# Improving a Minibinder Against a Ribosomal Protein, One Trial at a Time

The target is the large ribosomal subunit protein uL23 from *Mycobacterium tuberculosis*.

Target sequence: MATLADPRDIILAPVISEKSYGLLDDNVYTFLVRPDSNKTQIKIAVEKIFAVKVASVNTANRQGKRKRTRTGYGKRKSTKRAIVTLAPGSRPIDLFGAPA

Starting minibinder, 71 residues: HHHHESEEEREMRVARVLMNYIVDYYAHRNELDAIEAAGDDSPAARRRMRYNRRQQRRIRREGMRYRRENQ

A model of the two together, with the target as the first chain:
Amino acid sequence: MATLADPRDIILAPVISEKSYGLLDDNVYTFLVRPDSNKTQIKIAVEKIFAVKVASVNTANRQGKRKRTRTGYGKRKSTKRAIVTLAPGSRPIDLFGAPA
Amino acid sequence: HHHHESEEEREMRVARVLMNYIVDYYAHRNELDAIEAAGDDSPAARRRMRYNRRQQRRIRREGMRYRRENQ
Repeated sequence: MATLADPRDIILAPVISEKSYGLLDDNVYTFLVRPDSNKTQIKIAVEKIFAVKVASVNTANRQGKRKRTRTGYGKRKSTKRAIVTLAPGSRPIDLFGAPA
Repeated sequence: HHHHESEEEREMRVARVLMNYIVDYYAHRNELDAIEAAGDDSPAARRRMRYNRRQQRRIRREGMRYRRENQ
């Protein structure tokens, strides 16, 4: 079992952009997820939350380029995105019509 | 008290709040699906279905309002 049991702690927010929006017709969805989650945890979380069938999950780590600020506070952005492809015939996920 | 929320921070906060509405909406939809799959036609099951449908409509309405007001 994964480190976290609650799916709501794994899937943090939808990613809505022109690029991710163009994939919705193919039943491909992008989410911000916990950086310490793995593909299996993400698949289970999405299937449990939305009652859909996931065909694949691809993850991408995004590290913001560090840029020195005036206060010396470095940017520590470690984000993880999950690109989730639903199985053929799966219901689409309704994100309440939230365009970018 | 937040002082200077960046536009990126605001967009993330709004997205996370909207996600909470969406997850709650699906919890009720999943309950409806479960009752239907069980074939339970009892008066208690009918009351649970009516409750969950009412919650779905409310949550979707509130979530869409939240998005509209925070654009």

Every structure and every outcome below was computed; none of it was measured in an assay.

## The loop ahead of the first helix

The first trial made a single swap in the binder, Ser6Asp. Model output for Ser6Asp: improved binding to the target, by a plain margin. Residue 6 sits in the loop that leads into the binder's first helix. As serine it had no lasting contact with the target. As aspartate it formed a salt bridge with the target's Arg76, and the binder's Glu8, nearby in the first helix, now packed against the same arginine. The likely reason is charge: a negative side chain suits a positive one, and serine has no charge to offer. Asp6 was carried forward, and the design holding it became the best design so far.

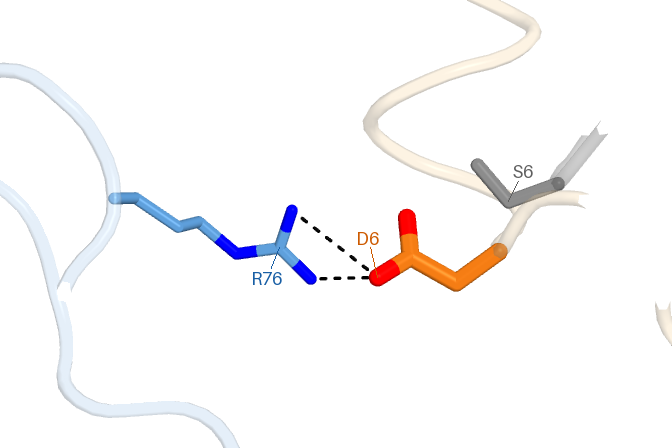
The Ser6Asp swap near the target's Arg76, with the old side chain in gray, the new one in orange and the target residue in blue. The close-ups each come from a single predicted structure, whose polar contacts are dashed; the description keeps to bonds found in a majority of the models.

## The long first helix

The next trial combined three swaps in the first helix: Arg16Tyr/Val23Thr/Arg29Pro. A quick pass on the trio predicted that it would hurt binding, and by a large margin. Before the change, the binder's Arg16 lightly touched the target's Leu12 and Ala13, Val23 packed on the target's Arg8, and Arg29 lay along the target's Arg91 despite their matching charges. Afterward the model could not place the variant reliably, so no new contacts can be read. Proline tends to break helices, which makes Arg29Pro a natural suspect, but the three swaps were never separated here. All three were dropped.

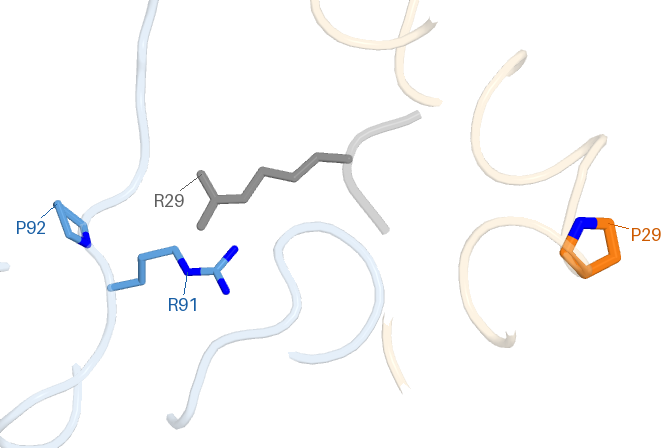
The Arg29Pro swap, laid onto the earlier design's pose, near the target's Arg91 and Pro92.

Another trio followed, this time spanning both helices: Ala15Trp/Asp24Gln/Arg67Asn. If these swaps were made, binding of this binder to the target would probably be badly compromised, according to the model. In the best design so far, Ala15 grazed the target's Ala13 and Pro14, and Asp24 held a salt bridge with the target's Arg8. From the second helix, the Arg67 side chain hydrogen-bonded to the backbone of the target's Leu95 and Phe96 and packed on Ala98. The variant had no dependable placement, so its contacts are unknown. Glutamine is uncharged and could not have kept the salt bridge to Arg8, but how much that mattered can't be told from a combined change. The trio was set aside.

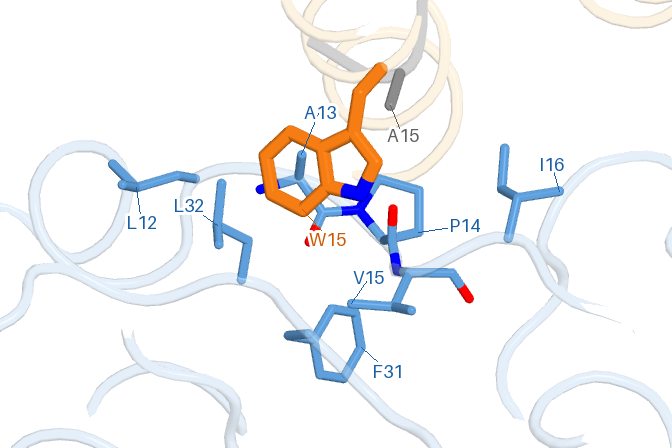
The Ala15Trp swap, laid onto the earlier design's pose, near the target's Leu12, Ala13, Pro14, Val15, Ile16, Phe31 and Leu32.

The trial after that changed one residue, Tyr26Asn, in the middle of the first helix. Model output for Tyr26Asn: severely impaired binding to the target. Tyr26 had done two jobs. Its ring packed on the target's Phe50 and Ile93, and its side chain hydrogen-bonded to the backbone of the target's Asp94. Asn26 kept only some packing on Phe50. Asparagine is smaller and has no aromatic ring, which probably explains much of the predicted loss. Because this swap was made alone, the drop can be assigned to position 26. Tyr26 stayed.

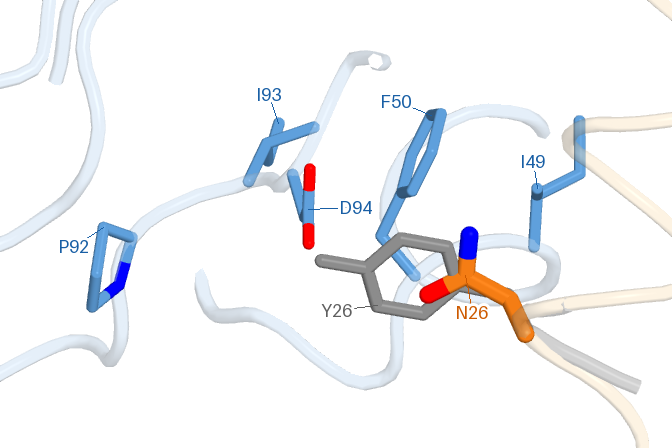
The Tyr26Asn swap near the target's Ile49, Phe50, Pro92, Ile93 and Asp94.

## The loop again, and the second helix

Attention returned to the loop with Asp6Glu, which kept the negative charge but lengthened the side chain. A quick pass on Asp6Glu predicted that it would hurt binding, plainly though not drastically. Asp6 had bridged to the target's Arg76; Glu6 held no lasting contact with the target, and the binder's Glu8 also lost its packing on Arg76. Both side chains are acids, so charge alone can't account for the difference. The extra length of glutamate may fit this spot less well. Asp6 was retained.

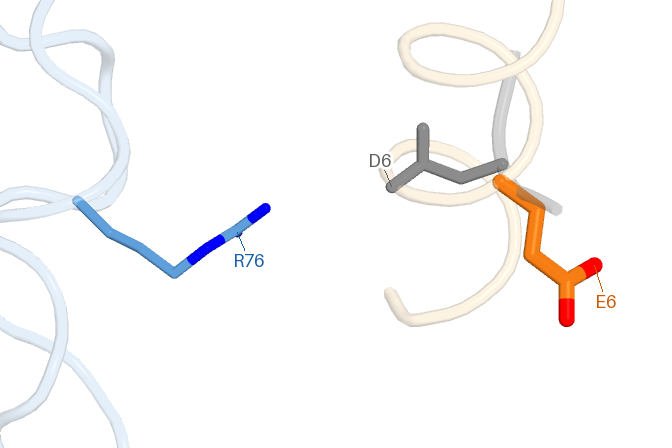
The Asp6Glu swap near the target's Arg76.

Next came Arg60Tyr, on the binder's second helix. If Arg60Tyr were made, binding of this binder to the target would probably be improved, again by a plain margin. Arg60 had formed a salt bridge with the target's Asp94 and packed on the target's Phe96. Tyr60 gave up the salt bridge but made a hydrogen bond to Asp94, and it still packed on Phe96. An aromatic ring is a natural partner for phenylalanine, and that may have outweighed the lost charge pairing. Tyr60 was carried forward alongside Asp6, giving a new best design so far.

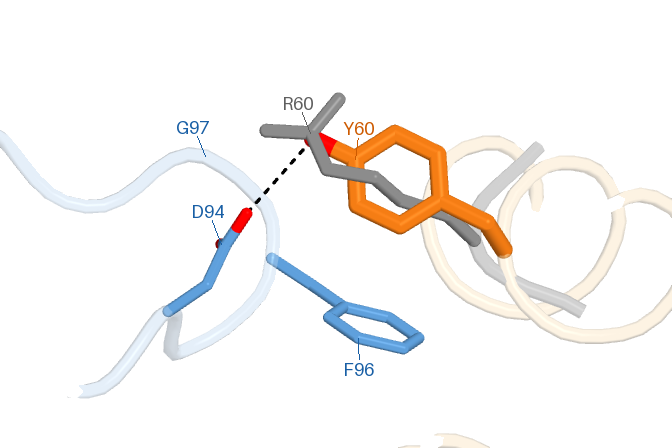
The Arg60Tyr swap near the target's Asp94, Phe96 and Gly97.

A few residues earlier in the same helix, the next trial tested Gln56Met. Model output for Gln56Met: essentially unaltered binding to the target. Neither the glutamine nor the methionine had a lasting contact with uL23, so a polar side chain gave way to a greasy one with no partner on the target for either. That fits the flat result. The design kept Gln56.

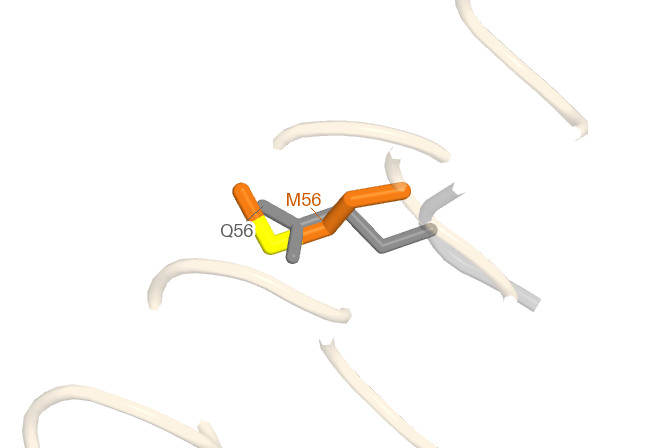
The Gln56Met swap, with no target residue close enough to be drawn.

## Along the first helix, end to end

Back on the first helix, the trial was Ala27Ser. A quick pass on Ala27Ser predicted that it would be close to binding-neutral. Ala27 had only brushed the target's Arg8, and Ser27 made no steady contact. Elsewhere, the binder's Met19 lost its packing on the target's Phe50, yet the prediction hardly moved. Alanine and serine are both small, so a modest effect at the edge of the interface is unsurprising. Ala27 was kept.

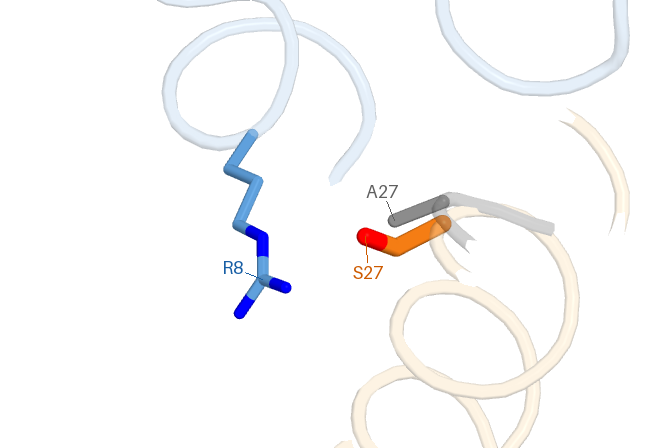
The Ala27Ser swap near the target's Arg8.

The following trial, Asp6Ser, put the original serine back into the loop, now with Tyr60 in place. If Asp6Ser were made, binding of this binder to the target would probably be compromised, by a plain margin. In this version of the design, Asp6 had salt bridges with both Lys67 and Arg76 of the target. Ser6 had neither, although the binder's Val23 gained packing on the target's Ile49. Uncharged serine could not replace the attraction to two positive residues. The result mirrors the first trial from the opposite direction, and Asp6 remained.

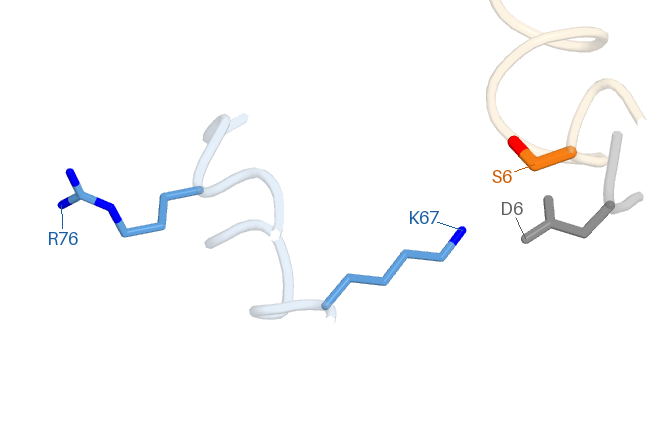
The Asp6Ser swap near the target's Lys67 and Arg76.

Arg16Ile then tested position 16 of the first helix alone. Model output for Arg16Ile: practically unaltered binding to the target. Arg16 had lightly touched the target's Leu12, Ala13 and Leu32; Ile16 lightly touched Leu12 and Ala13. Isoleucine's greasy side chain suits these nonpolar neighbors in principle, but it made no firmer contact than the arginine had. Arg16 stayed in the design.

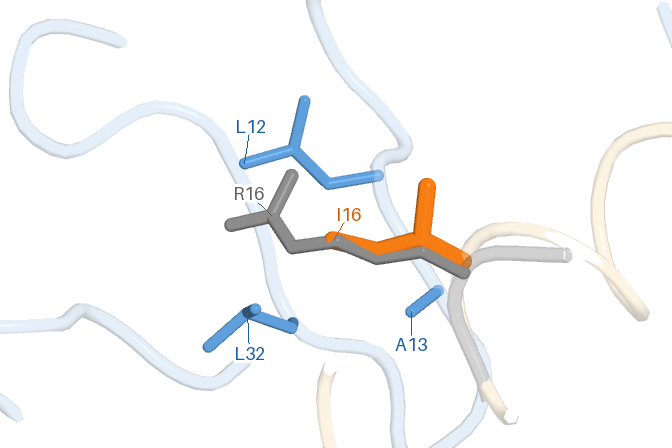
The Arg16Ile swap near the target's Leu12, Ala13 and Leu32.

Position 26 came up once more with Tyr26Arg. A quick pass on Tyr26Arg predicted that it would hurt binding, with a large drop. The tyrosine had packed on the target's Phe50 and hydrogen-bonded to the backbone of Asp94. With arginine there, the model settled on no trustworthy arrangement, so the replacement's contacts can't be described. Arginine is long and can hydrogen-bond, but like asparagine it lacks an aromatic ring, which may be what this position needs. Tyr26 was kept.

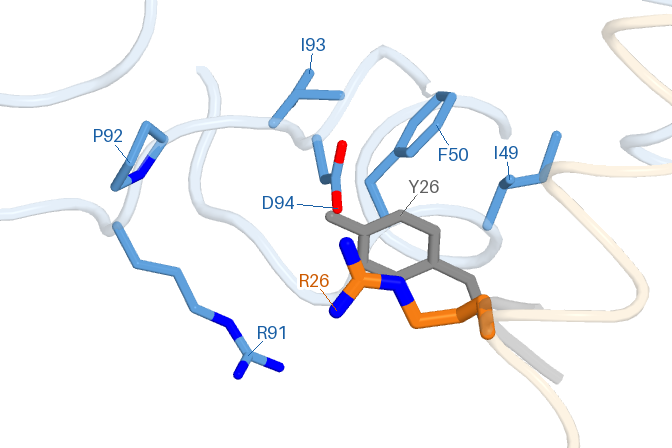
The Tyr26Arg swap near the target's Ile49, Phe50, Arg91, Pro92, Ile93 and Asp94.

The next trial joined three swaps on the first helix: Glu8Asp/Met19Phe/Asn30Tyr. If all three were made, binding of this binder to the target would probably be greatly compromised. Glu8 had a salt bridge with the target's Arg76, and Asp8 had no steady contact. Met19 had packed across the target's Ile11, Leu12, Ala13, Pro14, Phe31 and Phe50; Phe19 kept all of these except Phe31. The Asn30 side chain had hydrogen-bonded to the backbone of the target's Ile49, and Tyr30 made no lasting contact. The binder's Tyr60 also lost its hydrogen bond to Asp94. The lost polar contacts probably contributed, but no single swap can be blamed. None was carried forward.

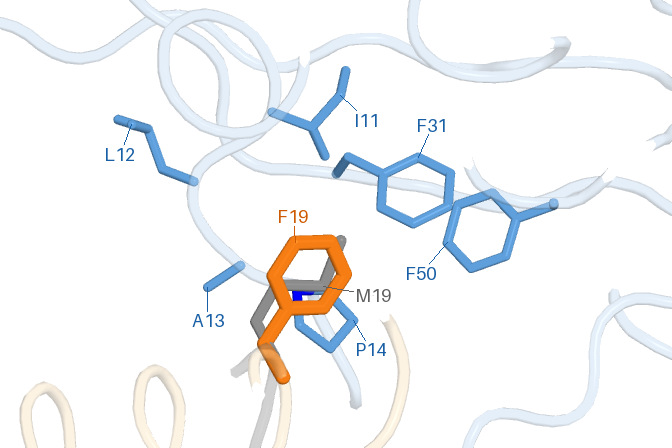
The Met19Phe swap near the target's Ile11, Leu12, Ala13, Pro14, Phe31 and Phe50.

Near the start of the helix, Glu9Asp shortened an acidic side chain. Model output for Glu9Asp: nearly unaltered binding to the target. Glu9 had a salt bridge with the target's Arg76, and Asp9 kept it, while the binder's Val23 gained packing on Ile49. The negative charge survived the swap, and so did its partner, which fits the steady prediction. Glu9 was left in place.

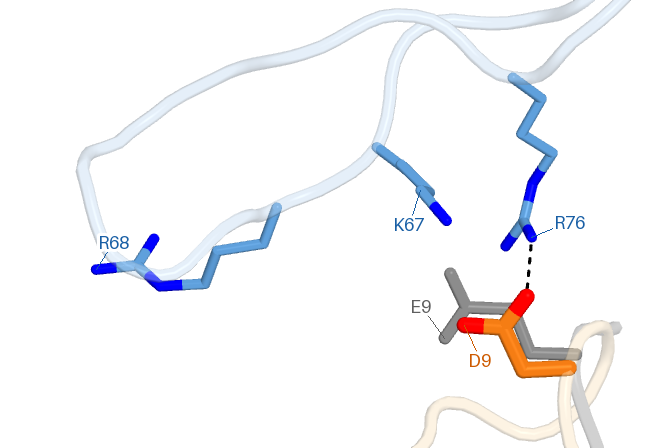
The Glu9Asp swap near the target's Lys67, Arg68 and Arg76.

A further trio on the first helix was Arg16Lys/Met19Arg/Asp33Val. A quick pass on the three together predicted that they would hurt binding by a large margin. Lys16 still only grazed the target's Leu12 and Ala13. Arg19 lost the packing that Met19 had on Ile11, Phe31 and Phe50, and it came close to the target's Arg8, a like charge, though its side chain hydrogen-bonded to the backbone of Arg8 and Ile11. Val33 lost Asp33's salt bridge with the target's Arg91, while Asn30 gained a hydrogen bond to the backbone of Lys48. Placing positive charge beside Arg8 and removing negative charge beside Arg91 both look unfavorable, but their shares can't be divided. The best design so far was unchanged.

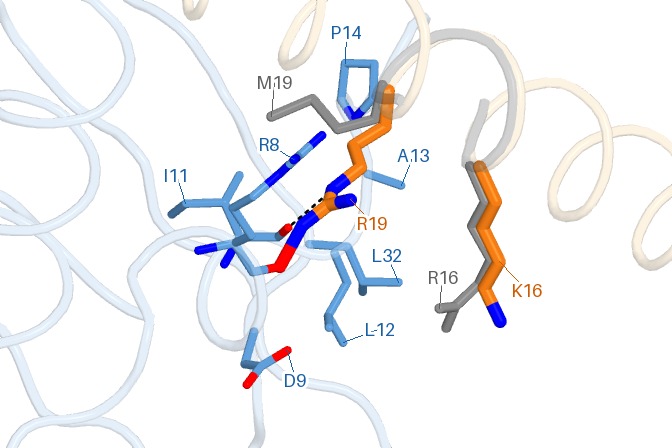
The Met19Arg and Arg16Lys swaps near the target's Arg8, Asp9, Ile11, Leu12, Ala13, Pro14 and Leu32.

Position 9 was then tested with the opposite charge, Glu9Lys. If Glu9Lys were made, binding of this binder to the target would probably be compromised, by a plain margin. The salt bridge from Glu9 to the target's Arg76 disappeared, and Lys9 found no steady contact. The binder's Glu5 picked up a salt bridge with Lys67, which evidently did not make up the difference in the model. Lysine is positive, like Arg76, so attraction likely became repulsion. Glu9 stayed.

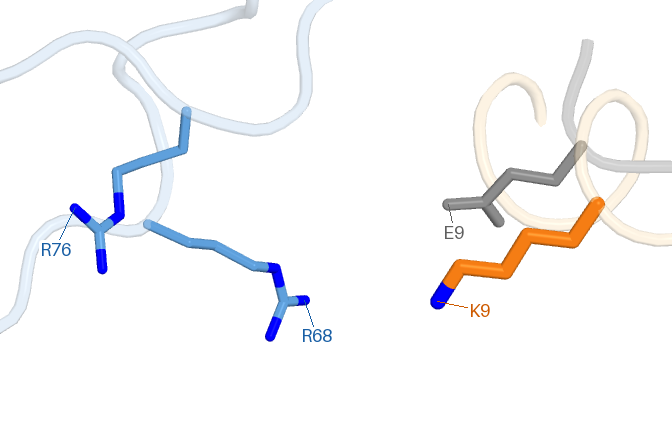
The Glu9Lys swap near the target's Arg68 and Arg76.

## Where both helices meet Phe96

The next trial made three swaps at once: Val23Met and Tyr25Trp on the first helix, and Gly63Ser on the second. Model output for Val23Met/Tyr25Trp/Gly63Ser: improved binding to the target, by a plain margin. Val23 had packed on the target's Arg8; Met23 packed on both Arg8 and Ile49. Trp25 kept the packing on Phe96 that Tyr25 had made. Gly63 had only skimmed Phe96, whereas Ser63 packed on it. There were costs: the binder's Leu18 lost its contact with Phe96, and Met19 lost Ile11 and Phe50. Larger side chains at all three positions may have filled the interface better, though the trial can't show which swap helped. All three were carried forward, and the result became the best design so far.

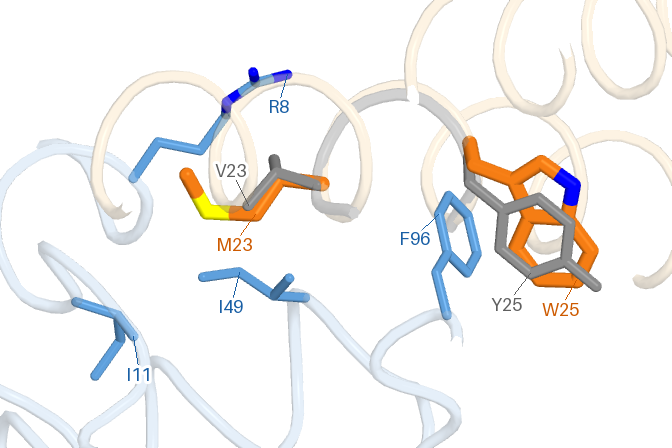
The Val23Met and Tyr25Trp swaps near the target's Arg8, Ile11, Ile49 and Phe96.

Arg16Leu was tried on that design. A quick pass on Arg16Leu predicted that it would be roughly binding-neutral. Arg16 had packed on the target's Leu12, and Leu16 did the same. Leucine is the greasier partner for another leucine, but the contact was no broader, and the prediction barely shifted. Arg16 was kept.

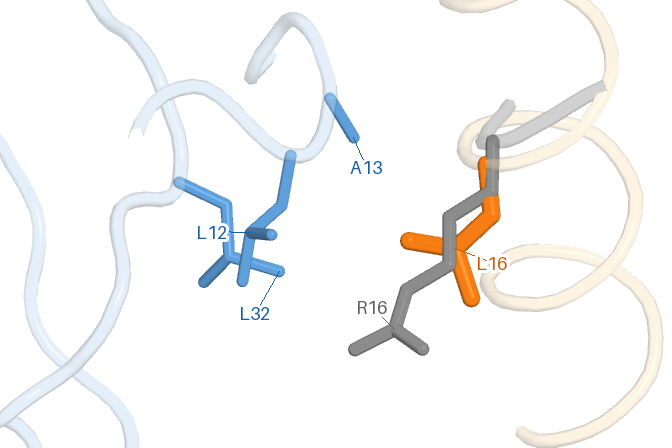
The Arg16Leu swap near the target's Leu12, Ala13 and Leu32.

The overall best design therefore carries Ser6Asp, Val23Met, Tyr25Trp, Arg60Tyr and Gly63Ser. It is predicted to bind far better than the starting design.

Final design: HHHHEDEEEREMRVARVLMNYIMDWYAHRNELDAIEAAGDDSPAARRRMRYNRRQQRRIYRESMRYRRENQ

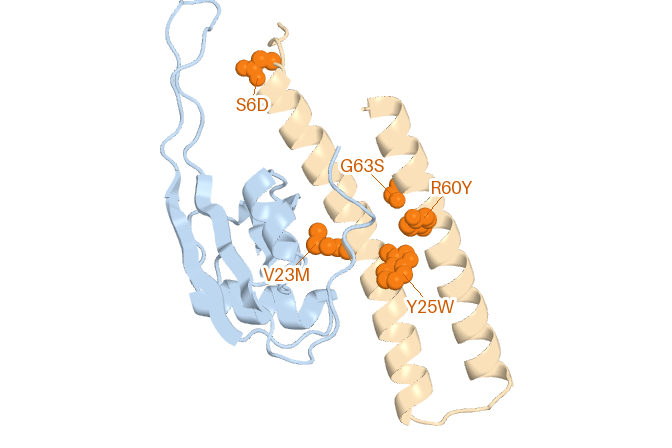
The whole final complex, with the target in pale blue, the binder in pale orange and the side chains that differ from the start shown as orange spheres.

## What this target wants from a binder

The predictions favor negative charge at the start of the binder, facing the target's Lys67 and Arg76. Position 6 favors aspartate over both serine and glutamate. Position 9 accepts either acid but not lysine. Glu8 also bridges to Arg76, though its one replacement came in a group.

Farther along the first helix, Tyr26 is the clearest anchor: two different replacements, each made alone, were predicted to be very costly. An aromatic ring that can also hydrogen-bond to the backbone of Asp94 is the safe choice. Met19 covers a greasy patch from Leu12 to Phe31, Asp24 and Asp33 pair with Arg8 and Arg91, and Asn30 hydrogen-bonds to the backbone of Ile49. Keeping these is sensible, but they were changed only in groups, so their individual worth is unproven.

Around Phe96, the predictions favor tyrosine over arginine at position 60. Met23, Trp25 and Ser63 are favored as a set. Arg67, which hydrogen-bonds to the backbone of Phe96, is worth preserving, with the same caution about grouped changes.

Positions 16, 27 and 56 tolerated the single swaps tried there, so they offer little leverage and some freedom. What to avoid is positive charge facing Arg76, loss of the ring at position 26 and, more tentatively, proline within the first helix or positive charge near Arg8.